Target, the FAD assembly factor SdhE from Chromatiaceae: MSVACDEDRQLQRLRWQCRRGMLELDLLLAGFLEQGYGDLDEDARRQFERLLGYPDQVIHDWLMQQAVPADAALRDLVARVLAVVVPPSPPD

Starting minibinder: PSRREKRRQEKKLRRKLKKILKSKKSEKDKVKAGNDLFDEYKDYFEDEKIARLKAWFKRLVNMAKNPKKMRIAIVLLKLGLPMLVQ

The two are predicted to dock like this:
């Protein structure tokens, strides 16, 4: 089994974990999975998986910037998710 | 309408909705402006999709009441509009 085949299985599992049943949350998590997950190193990928283990409302509050994770590694990961899916504002 | 025309109208709709979100109107007026705009698109989308767009836009308007959440609301508009009109 090739390395590419293992990554496809991991992506499928992550897609299942990203489907939370909340439209806003689903859009942001799926967007990050497609746009930024591949660029994460091993430690950051673990933090993303750790993030997906939290309750939907907690993840929502972090991504909607109503709260900040107390854990520094998780806080850095959430900031990276937002930077990827909410890029610096375009002109206007 | 053709696939190319629907895509062009979708982009127009997105730009107009973004302007409504960023405007200085009250929440009630933004929701009404969005609803009126969606009614102009009934020839392009089924009634159920129009209803879903109205409910979803109302949530985005409520989110954007907090200035810190305006950028997220705009991103959600961009990501969600194509999904909801498919």
């Amino acid at each position: 089994m090739s390395v590419a085949c293992d990554e496809d299985r991991q992506l499928q599992r992550l897609r299942w974990q990203c489907r939370r049943g909340m439209l806003e949350l689903d859009l942001l998590l799926a967007g990050f999975l497609e746009q930024g997950y591949g660029d994460l190193d091993e430690d950051a990928r673990r933090q993303f998986e750790r993030l997906l283990g939290y309750p939907d409302q907690v993840i929502h509050d972090w991504l909607m910037q109503q709260a900040v994770p107390a854990d520094a590694a998780l806080r850095d990961l959430v900031a990276r998710v937002l930077a990827v899916v909410v890029p610096p504002s375009p002109p206007d | 309408p053709s696939r190319r025309e629907k895509r062009r109208q979708e982009k127009k709709l997105r730009r107009k909705l973004k302007k409504i979100l960023k405007s200085k109107k009250s929440e009630k007026d933004k929701v009404k402006a969005g609803n009126d705009l969606f009614d102009e698109y009934k020839d392009y989308f089924e009634d159920e999709k129009i209803a879903r767009l109205k409910a979803w836009f109302k949530r985005l308007v409520n989110m954007a009441k907090n200035p810190k959440k305006m950028r997220i609301a705009i991103v959600l508009l961009k990501l969600g509009l194509p999904m909801l009109v498919q």

All structures and outcomes described here come from computational prediction, and none has been checked by experiment.

## Trial 1: position 72

The binder mutation p.Ile72Trp is predicted to bind worse than the starting design, which remains the template (the best design so far, on which each trial is built). Ile72, in helix 4, rests against target Met64 and Gln65. The variant cannot be placed reliably on the target, possibly because the rigid indole ring is too large for this site.

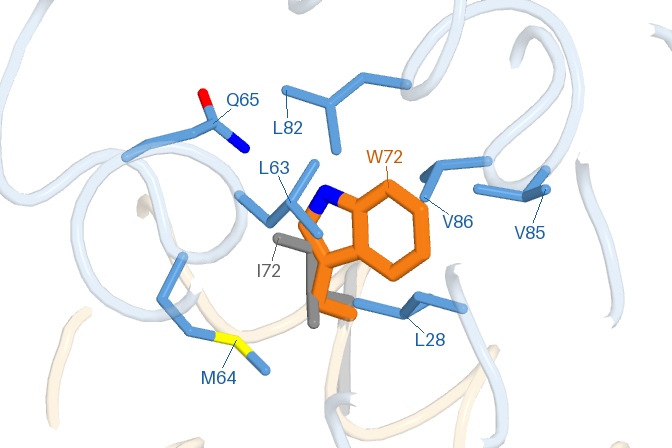
p.Ile72Trp laid onto the template's pose near target Met64, Gln65 and Val86, with the old side chain gray, the new one orange and target residues blue. These views use one predicted model apiece and draw its polar contacts as dashes; a bond that most other predictions lack is treated as absent in the text.

## Trial 2: positions 71 and 80

The pair p.Arg71Lys + p.Gly80Leu ranks lower and is discarded. In helix 4 of the template, Arg71 hydrogen-bonds to the backbone of target Val86 and Pro87 and leans on Val86, while Gly80 only grazes target Leu27. No dependable binding mode emerges for the variant. Lysine keeps the charge but offers fewer hydrogen-bond donors, and leucine adds bulk; either could be responsible.

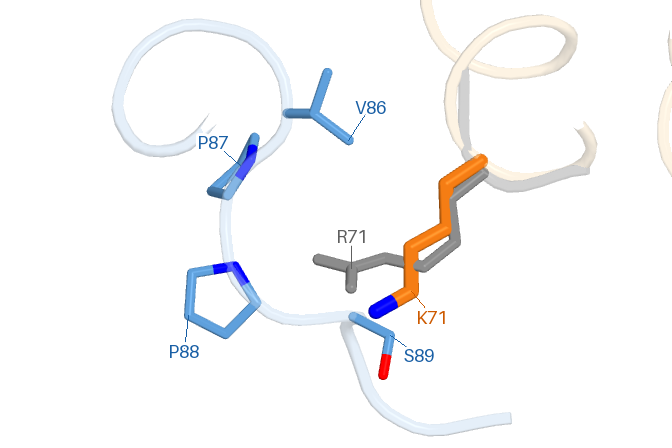
p.Arg71Lys laid onto the template's pose beside target Val86, Pro87 and Pro88.

## Trial 3: position 63

With p.Met63Gln, predicted binding is essentially unchanged, and the template stays. Met63 in helix 3 lies against target Met64, which glutamine hardly reaches. Binder Lys69 gains a hydrogen bond to the Met64 backbone but leaves target Gln66, while binder Arg71 and Ile72 lose their packing against Val86 and Met64, respectively. The gain may offset the losses, or these contacts may contribute little.

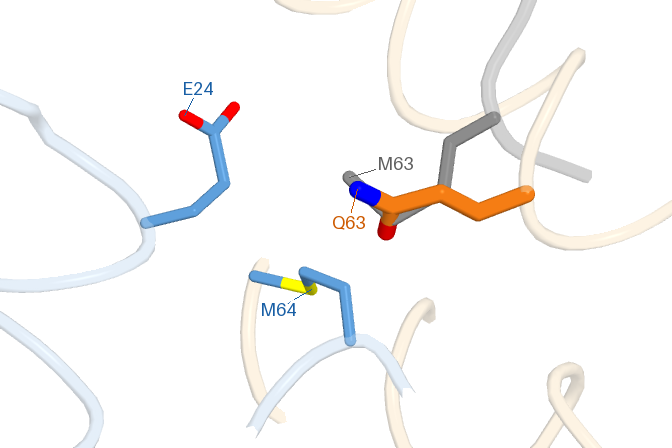
p.Met63Gln with target Glu24 and Met64.

## Trial 4: positions 76 and 79

The predicted effect of p.Leu76Phe + p.Leu79Val is negative, so both leucines are retained. From helix 4, Leu76 contacts target Glu24, Leu27 and Leu28, and Leu79 contacts Leu27. The variant's position on the target is uncertain. Phenylalanine may crowd this helical surface, or the shorter valine may fall short of it, but the trial cannot separate the two.

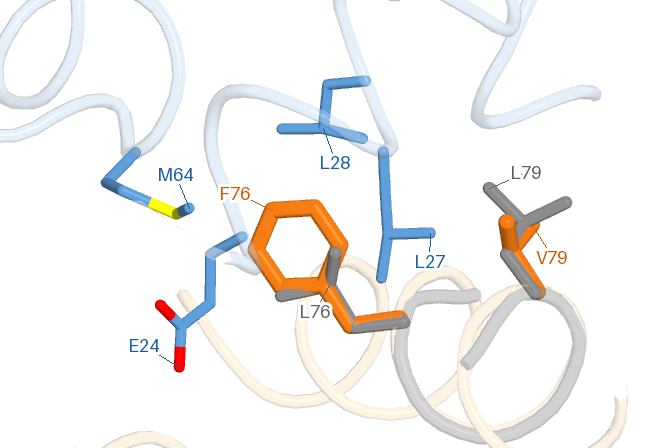
p.Leu76Phe + p.Leu79Val laid onto the template's pose against target Glu24, Leu27 and Leu28.

## Trial 5: position 72

Introducing p.Ile72Gln is expected to reduce affinity, and the mutation is dropped. The isoleucine's contacts with target Met64 and Gln65 give way to a complex that cannot be modelled with confidence. Glutamine is much smaller than tryptophan, so its polar amide is the likelier problem. Together, the two results suggest a preference for a nonpolar side chain of moderate size.

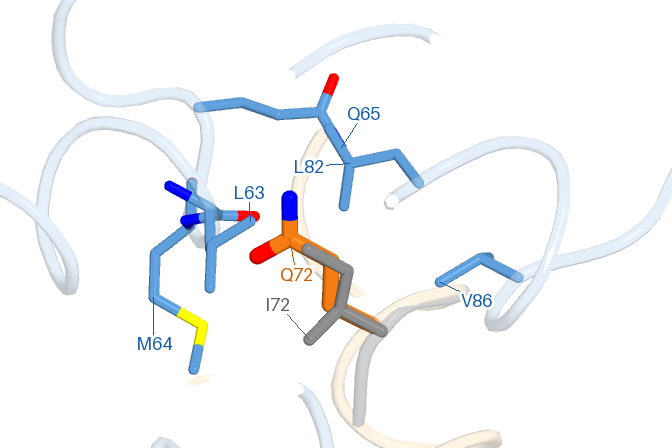
p.Ile72Gln laid onto the template's pose near target Met64, Gln65 and Val86.

## Trial 6: position 71

The charge reversal p.Arg71Glu ranks lower, leaving the template as it is. Unlike arginine, glutamate cannot donate hydrogen bonds to the backbone carbonyls of target Val86 and Pro87, and the variant finds no well-defined placement. This single mutation suggests that the arginine helps hold the target's C-terminal tail.

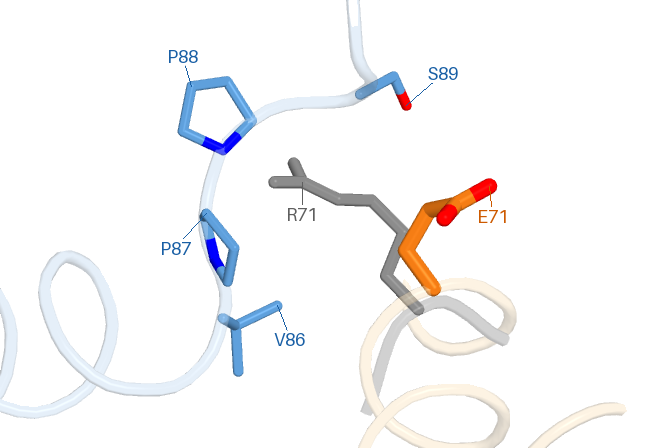
p.Arg71Glu beside target Val86, Pro87 and Pro88.

## Trial 7: position 69

A binder carrying p.Lys69Trp is predicted to bind worse and is set aside. Lys69, in helix 4, lies along target Met64 and Gln66, where a helix runs into a loop. With tryptophan, the modelled arrangement becomes unreliable. A flexible, charged side chain may suit this partly polar surface better than a broad ring.

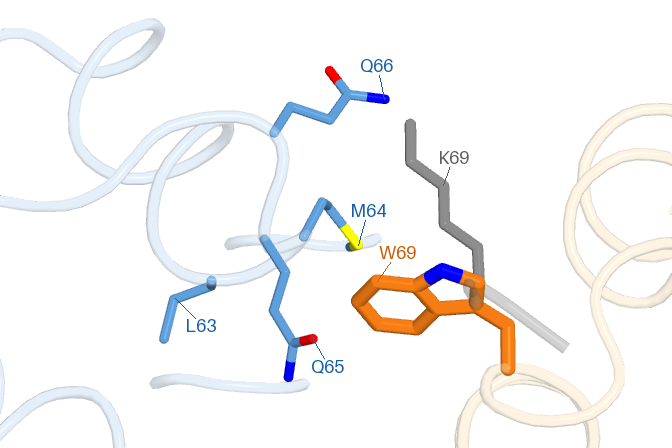
p.Lys69Trp near target Met64, Gln65 and Gln66.

## Trial 8: position 59

For p.Arg59Tyr the predicted effect is negative, and arginine is kept. Arg59 in helix 3 forms a salt bridge with target Glu24, which neutral tyrosine cannot reproduce. The variant yields no trustworthy complex, consistent with this charge pair helping to position the binder.

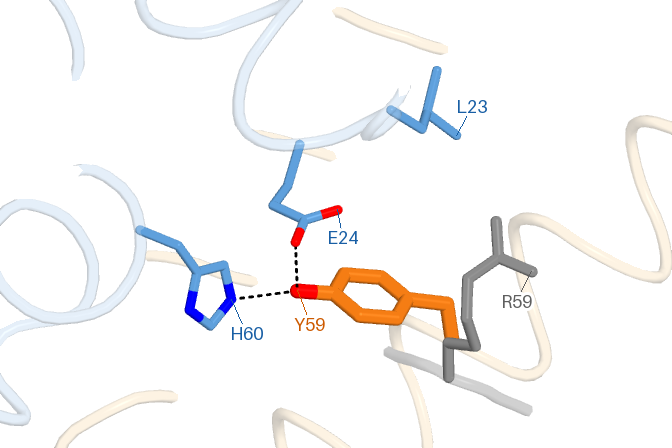
p.Arg59Tyr near target Leu23, Glu24 and His60.

## Trial 9: position 75

The mutation p.Val75Ala is expected to enhance affinity and enters the template. Valine and alanine both touch target Val86 from helix 4, so the contacts alone do not explain the gain. Alanine favors helices more than the β-branched valine does, and its smaller size may let the target's tail settle more comfortably.

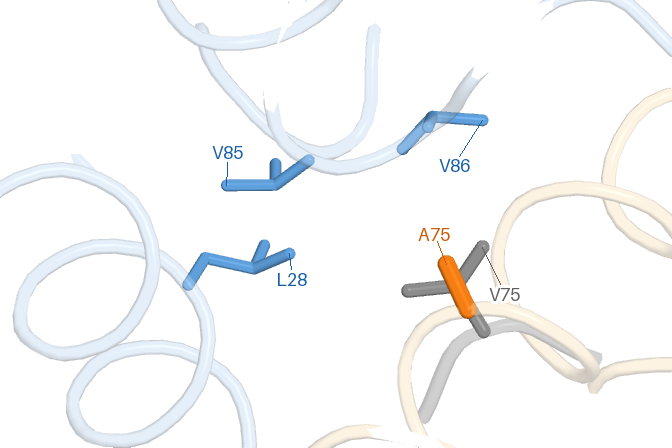
p.Val75Ala with target Leu28, Val85 and Val86.

## Trial 10: position 56

With p.Trp56Phe, the design ranks higher and becomes the template. Trp56 in helix 3 contacts target Leu23, whereas phenylalanine contacts both Leu23 and Leu27. These leucines lie one helical turn apart, and the smaller, wholly nonpolar ring probably fits against the pair more readily.

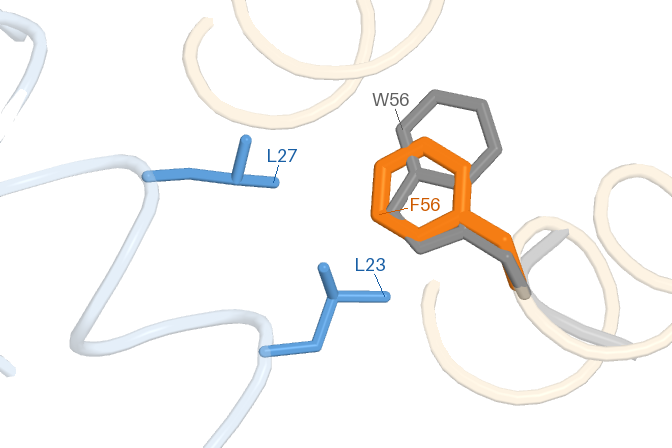
p.Trp56Phe with target Leu23 and Leu27.

## Trial 11: position 72

The p.Ile72Met variant is predicted to bind better and is carried forward. In the current template, Ile72 sits against target Met64 and Val86. Methionine keeps these partners and also reaches target Leu28. Its long, unbranched side chain plausibly adapts to this hydrophobic site without the bulk of tryptophan or the polarity of glutamine.

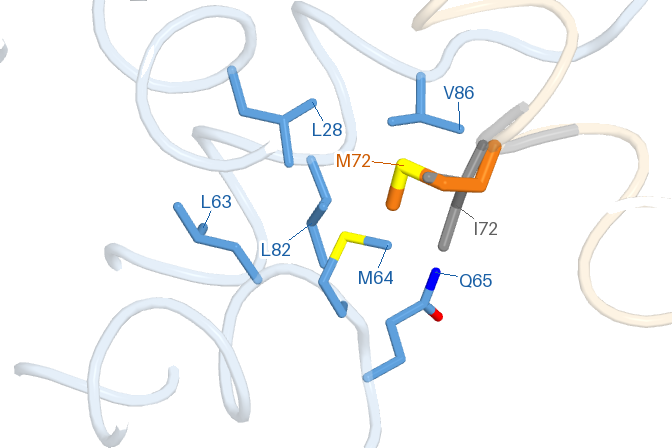
p.Ile72Met among target Leu28, Met64 and Val86.

## Trial 12: position 83

No appreciable change in affinity is predicted for p.Met83Lys, which is not adopted. Like methionine, lysine at this helix 4 position contacts target Leu27, although binder Met63 loses touch with target Met64. The lysine's hydrocarbon stem may substitute for methionine while its charged tip stays in solvent.

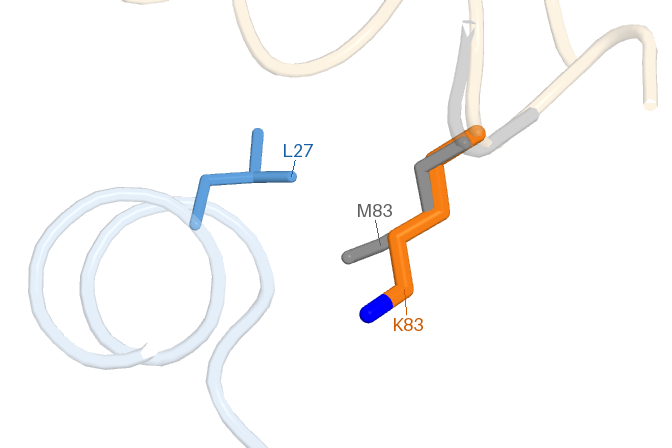
p.Met83Lys beside target Leu27.

## Trial 13: position 52

The p.Arg52His variant ranks about level with the template, which is retained. Neither side chain at this helix 3 position makes a persistent contact with the target, which probably accounts for the neutral result.

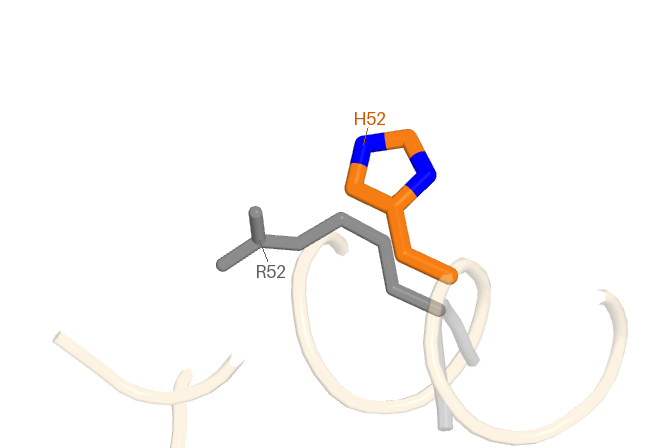
p.Arg52His, with no target residue close enough to be drawn.

## Trial 14: positions 71 and 76

Combining p.Arg71Tyr + p.Leu76Met is expected to reduce affinity sharply, and neither mutation is kept. Arg71 hydrogen-bonds to the backbone of target Val86 and Pro87 and now rests on Pro88, whereas tyrosine merely brushes Val86. Met76 preserves the leucine's contacts with target Glu24, Leu27 and Leu28. Elsewhere, binder Met63 and Leu79 part from target Met64 and Leu28, respectively. Loss of the arginine is a plausible cause, in line with trial 6, but the methionine may also contribute.

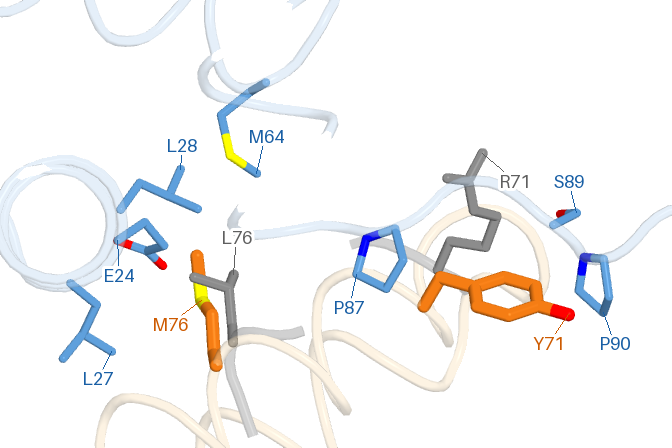
p.Arg71Tyr + p.Leu76Met with target Glu24, Leu27, Leu28, Pro87 and Pro90.

## Trial 15: positions 57 and 78

The predicted effect of p.Phe57Leu + p.Lys78Arg is positive, and both mutations join the template. Position 57, in helix 3, has no lasting target contact before or after. Lys78 in helix 4 has none either, but arginine hydrogen-bonds to target Gln35 and the Val85 backbone and lies against Pro91. Meanwhile, binder Arg71 gives up its hydrogen bond to target Pro87. The guanidinium group of Arg78 can bridge separate acceptors and may tie a target helix to the tail region, though neither mutation is tested alone.

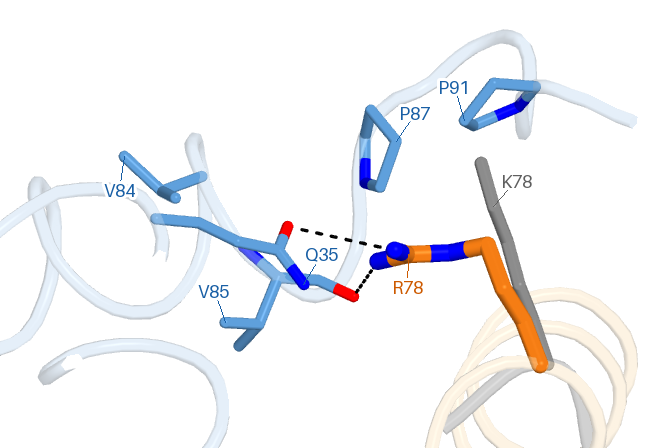
p.Lys78Arg with target Gln35, Val85 and Pro91.

## Trial 16: position 76

With p.Leu76Tyr, the design is predicted to bind much worse, so the template stands. Leu76 fits against target Glu24, Leu27 and Leu28, and the tyrosine variant has no credible placement. An aromatic ring is probably too bulky for this spot, which would also fit the phenylalanine result in trial 4.

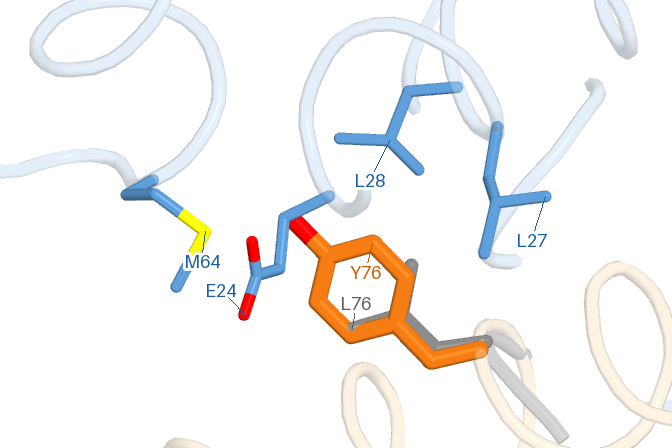
p.Leu76Tyr near target Glu24, Leu27 and Leu28.

## Resulting design and target preferences

The best design is the template from trial 15, carrying p.Trp56Phe + p.Phe57Leu + p.Ile72Met + p.Val75Ala + p.Lys78Arg. It ranks far higher than the starting design, and its interface is predicted with confidence.

Final sequence: PSRREKRRQEKKLRRKLKKILKSKKSEKDKVKAGNDLFDEYKDYFEDEKIARLKAFLKRLVNMAKNPKKMRMAIALLRLGLPMLVQ

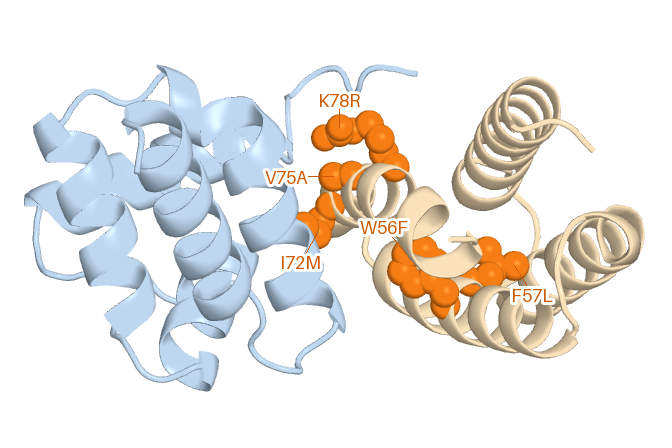
The whole final complex, with the target pale blue, the binder pale orange and side chains that differ from the start as orange spheres.

The predictions favor a closely fitted hydrophobic surface against target Leu23, Leu27, Leu28, Met64 and Val86. On the binder, this means a compact aromatic such as phenylalanine at 56, a flexible nonpolar chain such as methionine at 72, a small alanine at 75 and leucine at 76. Leu79 extends this surface, although it is never varied alone.

Around that core, the models favor arginines at 59, 71 and 78. Arg59 pairs with target Glu24 and touches Leu23, and Arg78 links target Gln35, Val85 and Pro91. Arg71 is worth retaining because every variant lacking it ranks lower, although in the final model it rests on target Pro88 without its earlier hydrogen bonds. The tail is also held by binder Ile74 against target Pro90, and by Arg14 and Lys18 of helix 1, which form a backbone hydrogen bond and a salt bridge, respectively, with target Asp92. These three positions are not varied in the trials.

Binder positions 52, 63 and 83 tolerate the substitutions tried, with no predicted gain. The predictions argue against large aromatics at 69, 72 and 76, a polar amide at 72, removal of the positive charge at 59 and its reversal at 71.